# A nanobody against ribosomal protein uL13

The target is bacterial uL13, a protein of the large ribosomal subunit. The site under study spans several strands, an adjoining loop and parts of nearby helices. The binder is a nanobody whose three binding loops are called CDR1, CDR2 and CDR3.

Target sequence: MLKGGQISRKYYVVDAEGKPAGRVAVAVARLLMGKHKVDYTPHIDNGDYVIIKNASKVIMTGKKMDYKVFFWHSGYPSGLNHIYFKDAIIKNPRFAFERLVRGMLPKNRLRKHRLRRMMVVKDDNVKLPAGVIEYKI

Starting nanobody: EVQLVESGGGLVQAGGSLRLSCVASGINLFFVRMAWYRQPPGNERDWVATIEVVDTSYADSVKGRFTVSRDNAKNTLYLQMNSLEPEDTATYYCWDDANEIWGQGTLVTVSS

All structures and effects on binding here are computed, and none has been tested by experiment. Residues are numbered sequentially along each chain, without an antibody numbering scheme. Each round mutates the template, meaning the best nanobody so far, and is compared with it.

## CDR1 on the strands, and the charged contacts

Round 1 makes Asn28Tyr and Phe30Tyr in CDR1. Asn28 rests on target Tyr11 and forms a backbone hydrogen bond with it, while Phe30 lies against target Ile51, Val126, Leu128 and Pro129. Should this variant bind worse than the template?

Prediction: Yes, far worse, and no reliable bound arrangement emerges. The ring at 28 may be too bulky, or the hydroxyl at 30 may suit its oily surroundings poorly. The starting design remains the template.

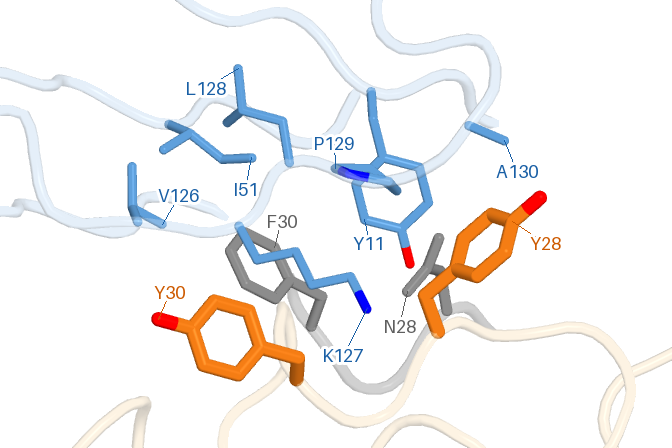
Asn28Tyr and Phe30Tyr near target Tyr11, Ile51 and Val126, with old side chains gray, new ones orange and target residues blue. The close-ups each come from a single predicted structure, whose polar contacts are dashed; the text goes by what most predictions agree on, which may be fewer bonds.

Round 2 brings Glu52Lys in CDR2 and Ala98Glu in CDR3. Glu52 forms a salt bridge with target Arg94 and touches target Met119, and Ala98 leans on target Arg116. Does the binder hold on any differently?

Prediction: Yes, it loses much of its hold, and the model cannot place it with confidence. Lys52 would put a positive charge beside the target's Arg94, probably replacing attraction with repulsion. Any help Glu98 might draw from target Arg116 is not enough, and both mutations are dropped.

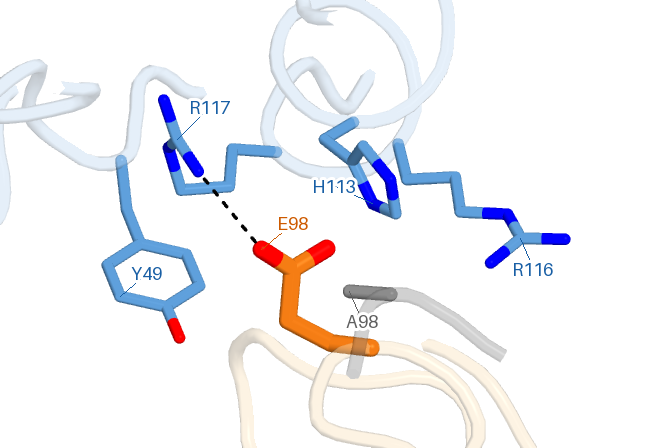
Ala98Glu beside target Tyr49, His113, Arg116 and Arg117.

Round 3 pairs Phe31Ile with Glu52Tyr, again changing the partner of target Arg94. In CDR1, Phe31 sits among target Tyr11, Tyr49, Ile51, Pro129 and Val132. Would you expect the pair to destabilise the complex?

Prediction: Yes, severely, leaving its geometry uncertain. Isoleucine probably fills the hydrophobic patch less fully than a phenyl ring, and tyrosine cannot supply the salt bridge. The template is unchanged.

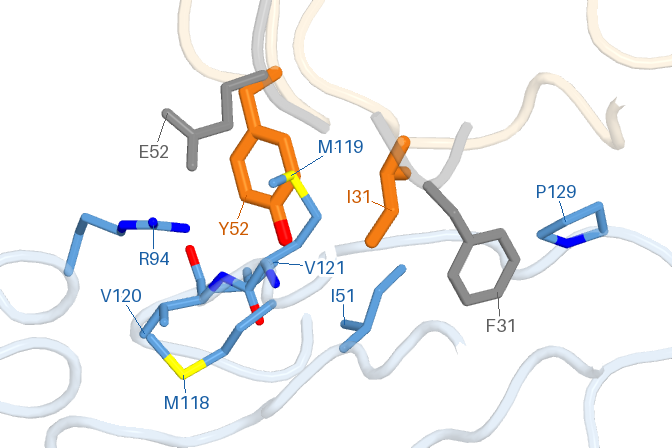
Phe31Ile and Glu52Tyr overlaid on the template's pose, near target Ile51, Arg94 and Met119.

Round 4 combines Ile27Lys and Phe31Gly. Ile27 lies against target Tyr11 and Tyr49, both of which Phe31 also touches. Should binding be weaker?

Prediction: Yes, much weaker, with no dependable model of the complex. Glycine removes a broadly contacting ring and lysine brings charge to an aromatic surface, so both plausibly erode the same hydrophobic cluster. Neither is kept.

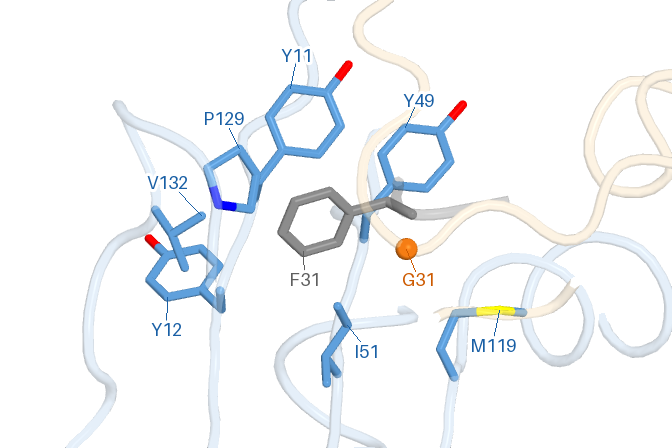
Phe31Gly overlaid on the template's pose, among target Tyr11, Tyr49, Ile51 and Val132.

## CDR2 and the target loop

Round 5 makes Asn28Ile and Val54Phe. Asn28 is the backbone hydrogen-bonding partner of target Tyr11, and Val54 in CDR2 touches Val126 in the target loop. Does the binder's grip change?

Prediction: Yes, it holds on far better. Ile28 keeps the bond and packing with target Tyr11 and reaches target Pro129, which the binder's Phe30 and Phe31 now leave. Phe54 stays on target Val126. A backbone bond does not need asparagine's side chain, and the gain probably comes from burying more nonpolar surface, though either mutation could be responsible. Both enter the template.

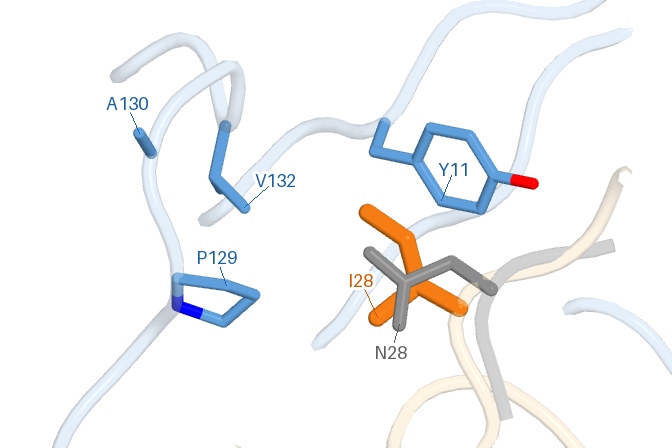
Asn28Ile beside target Tyr11, Pro129, Ala130 and Val132.

Round 6 tries Ile27Ser and Phe54Tyr. Ile27 covers target Tyr11 and Tyr49, and Phe54 rests on target Val126. Is the complex likely to be destabilised?

Prediction: Yes, greatly. The nanobody docks differently, with Ser27 making no consistent contact and Tyr54 lying against target Arg116. Losing the hydrophobic side chain at 27 may release CDR1, so this result says little about tyrosine at 54 in the original pose. The template stays.

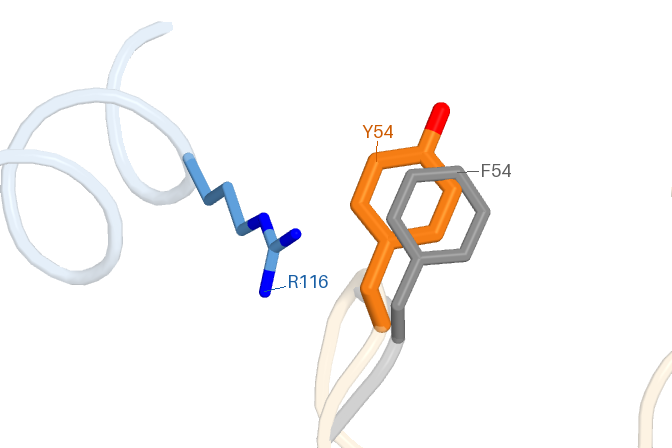
Phe54Tyr beside target Arg116, with the template overlaid on the variant's pose.

Round 7 joins Phe31Ile to Phe54Leu. Phe31 now touches target Tyr11, Tyr49, Val50, Ile51 and Val132, while Phe54 meets target Val126. Should the variant bind worse?

Prediction: Yes, far worse. Ile31 gains target Pro129 but gives up Tyr49 and Val50, and Leu54 touches target Asn125 and Val126. The binder's Ile27 loses both target tyrosines, and its Phe30 trades target Ile51 for Pro129. This suggests that the ring at 31 helps seat CDR1 on the strands, although Leu54 may share the blame. Both mutations are discarded.

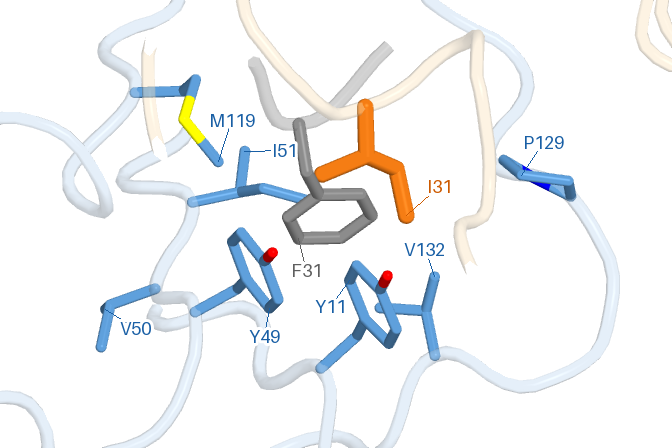
Phe31Ile among target Tyr11, Tyr49, Val50, Ile51 and Pro129.

## Across the three binding loops

Round 8 introduces Arg33Leu and Asp97Trp. Arg33 in CDR1 only grazes target Met119, whereas Asp97 in CDR3 forms a salt bridge with target Arg116. Does the nanobody hold on differently?

Prediction: Yes, far more weakly, and its position becomes uncertain. Tryptophan is bulky and uncharged, so the lost salt bridge is a plausible cause, but a role for Leu33 cannot be excluded. The template is retained.

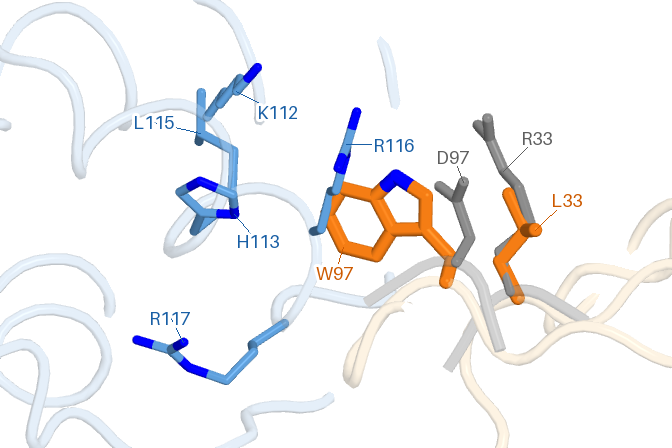
Asp97Trp and Arg33Leu overlaid on the template's pose, near target His113, Arg116 and Arg117.

Round 9 makes Ile28Phe and Phe31Trp. Ile28 touches target Pro129 and Tyr11, keeping its backbone bond to the latter, and Phe31 fills the patch around target Tyr49 and Ile51. Would you expect a less stable complex?

Prediction: Yes, much less stable, with no convincing docking. The larger side chains may overcrowd the site, which would also fit the result with tyrosine at 28 in round 1. Neither is carried forward.

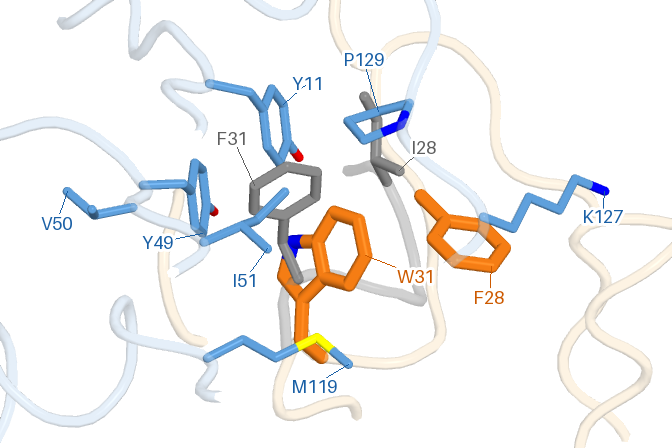
Phe31Trp and Ile28Phe near target Tyr11, Tyr49, Ile51 and Pro129.

Round 10 combines Phe30Leu with Phe54Tyr. Phe30 lies on target Ile51, Val126 and Leu128, and Phe54 shares that Val126. Should binding be worse than the template's?

Prediction: No, it should be better. Leu30 keeps the same partners with a smaller side chain. Tyr54 rests on target Asn125 and Val126 and hydrogen-bonds to the backbone of target Asn125 and Lys127. Its hydroxyl offers a likely explanation, adding polar bonds while the ring preserves packing, though leucine may also help. This variant becomes the template.

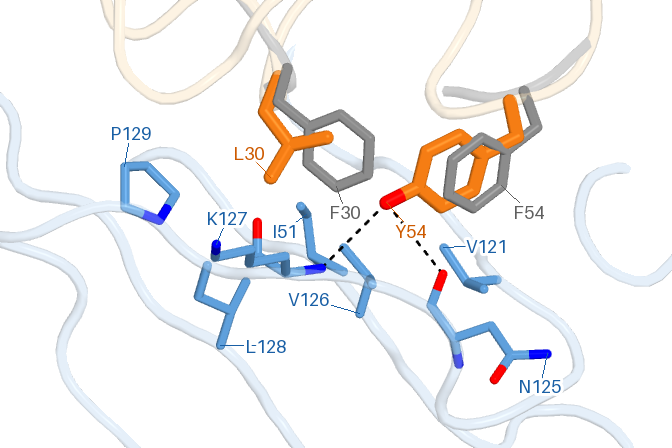
Phe30Leu and Phe54Tyr against target Ile51, Asn125, Val126, Lys127 and Leu128.

Round 11 makes Arg33Lys and Val53Ala. Arg33 brushes target Met119, and Val53 in CDR2 sits against target Met119 and Val121. Is the hold any different?

Prediction: Yes, it is far weaker, and the model finds no trustworthy placement. Alanine probably leaves a gap over this hydrophobic stretch of strand. Lysine preserves the charge at 33 but may not replace arginine's shape. Both are set aside.

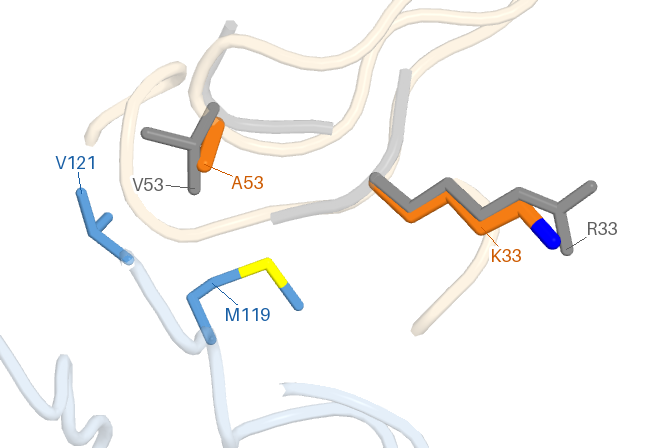
Val53Ala and Arg33Lys overlaid on the template's pose, beside target Met119 and Val121.

## CDR1 and its neighbours

Round 12 tries Ile27Leu and Leu30Phe. Ile27 spans target Tyr11 and Tyr49, while Leu30 touches target Ile51, Val126 and Leu128. Is the complex likely to lose stability?

Prediction: Yes, clearly, though not drastically. Leu27 keeps only target Tyr49. Phe30 has the same partners as leucine, but the binder's Tyr54 stops packing against target Asn125. Isoleucine's branching may matter at 27, and the larger ring at 30 may nudge the target loop. The template stands.

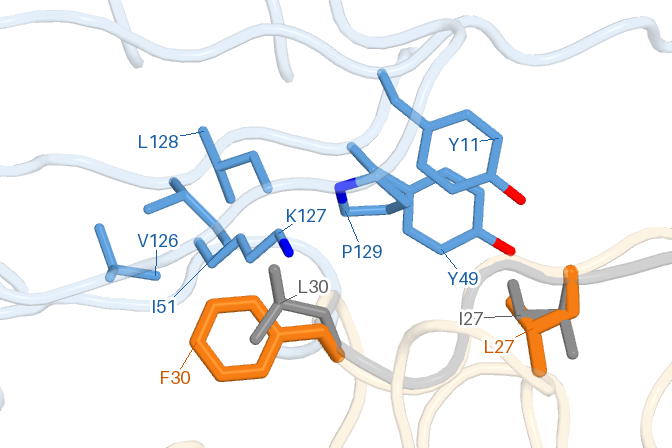
Leu30Phe and Ile27Leu near target Tyr11, Tyr49, Ile51 and Val126.

Round 13 makes Ile27Phe and Phe31Val. Ile27 touches target Tyr11 and Tyr49, and Phe31 reaches both of these as well as target Tyr12, Val50, Ile51 and Val132. Should this variant bind worse?

Prediction: Yes, far worse, with no well-defined complex. A ring at 27 apparently cannot stand in for the one at 31, where valine is probably too small. Neither mutation is adopted.

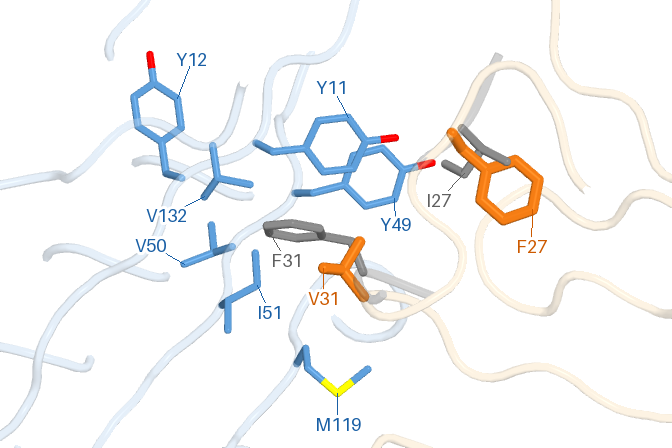
Phe31Val and Ile27Phe near target Tyr11, Tyr12, Tyr49 and Ile51.

Round 14 pairs Gly26Gln with Asp97Glu. Gly26 in CDR1 makes only glancing contact with target Tyr11, and Asp97 is salt-bridged to target Arg116. Does the binder's hold change?

Prediction: Yes, it weakens greatly. Glu97 still touches target Arg116 but forms no salt bridge, and Gln26 adds no real contact. The binder's Ile27 also leaves target Tyr11, and its Tyr54 stops packing on target Asn125. The longer acid may misplace its charge, or losing glycine's flexibility may reshape CDR1. The template is kept.

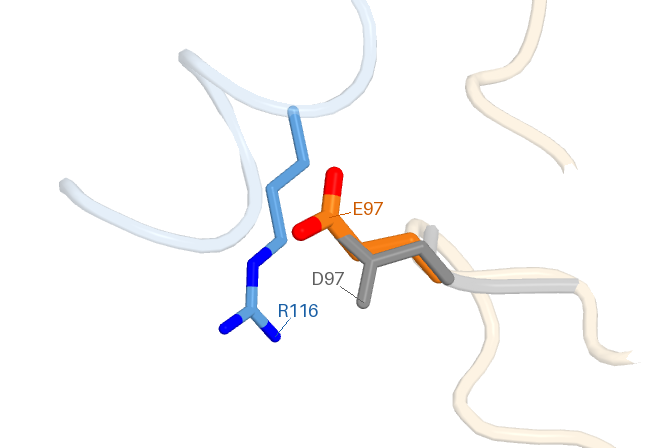
Asp97Glu beside target Arg116.

Round 15 makes Arg33Ser and Tyr54Leu. Arg33 skims target Met119, while Tyr54 packs against the target loop and bonds to its backbone at Asn125 and Lys127. Would you expect the complex to be destabilised?

Prediction: Yes, strongly, and no credible binding mode remains. Leucine's side chain cannot make those hydrogen bonds, which probably contributes. Every variant lacking Arg33 also loses a defined pose, something its slight contact does not explain, but each carries a second mutation. Both changes are dropped.

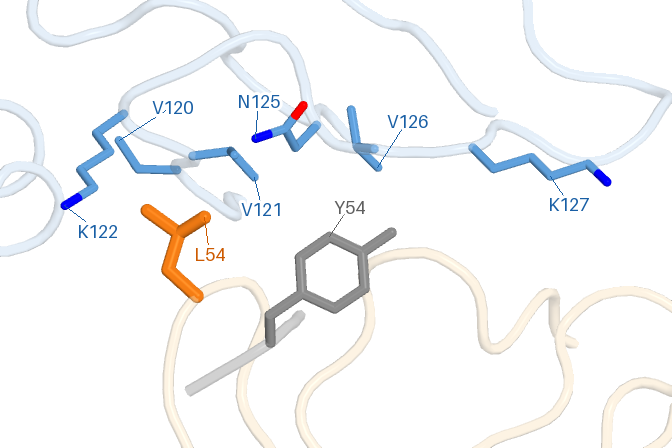
Tyr54Leu overlaid on the template's pose, near target Asn125, Val126 and Lys127.

## The whole interface

The best design is the one from round 10, carrying Asn28Ile, Phe30Leu and Val54Tyr relative to the start. It is predicted to bind far better than the starting nanobody, with a confidently modelled interface.

Final nanobody: EVQLVESGGGLVQAGGSLRLSCVASGIILLFVRMAWYRQPPGNERDWVATIEVYDTSYADSVKGRFTVSRDNAKNTLYLQMNSLEPEDTATYYCWDDANEIWGQGTLVTVSS

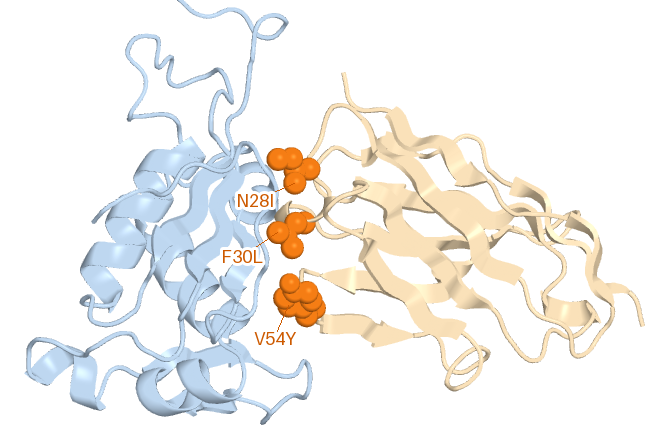
The final complex, with the target pale blue, the binder pale orange and side chains that differ from the start as orange spheres.

Because mutations come in pairs, preferences at single positions are inferences. The predictions favor a closely fitted hydrophobic CDR1, with Ile27 and Ile28 on target Tyr11, Phe31 in the patch around target Tyr49 and Ile51, and Leu30 against target Val126 and Leu128. In CDR2 they favor Val53 over target Met119 and Val121, and a tyrosine at 54 that both packs on the target loop and bonds to its backbone.

The target's arginines appear to want acidic partners, with binder Glu52 facing Arg94 and binder Asp97 and Glu100 facing Arg116. The binder's Asn99 adds a hydrogen bond to target Tyr49, and its framework Asn72 adds one to the backbone of target Lys127.

On the binder, the predictions argue against aromatic rings at 28, replacing Ile27 or Phe31, shrinking Val53, and altering the acids at 52 and 97. Gly26 and Arg33 are also safest left alone, despite how little of the target they touch.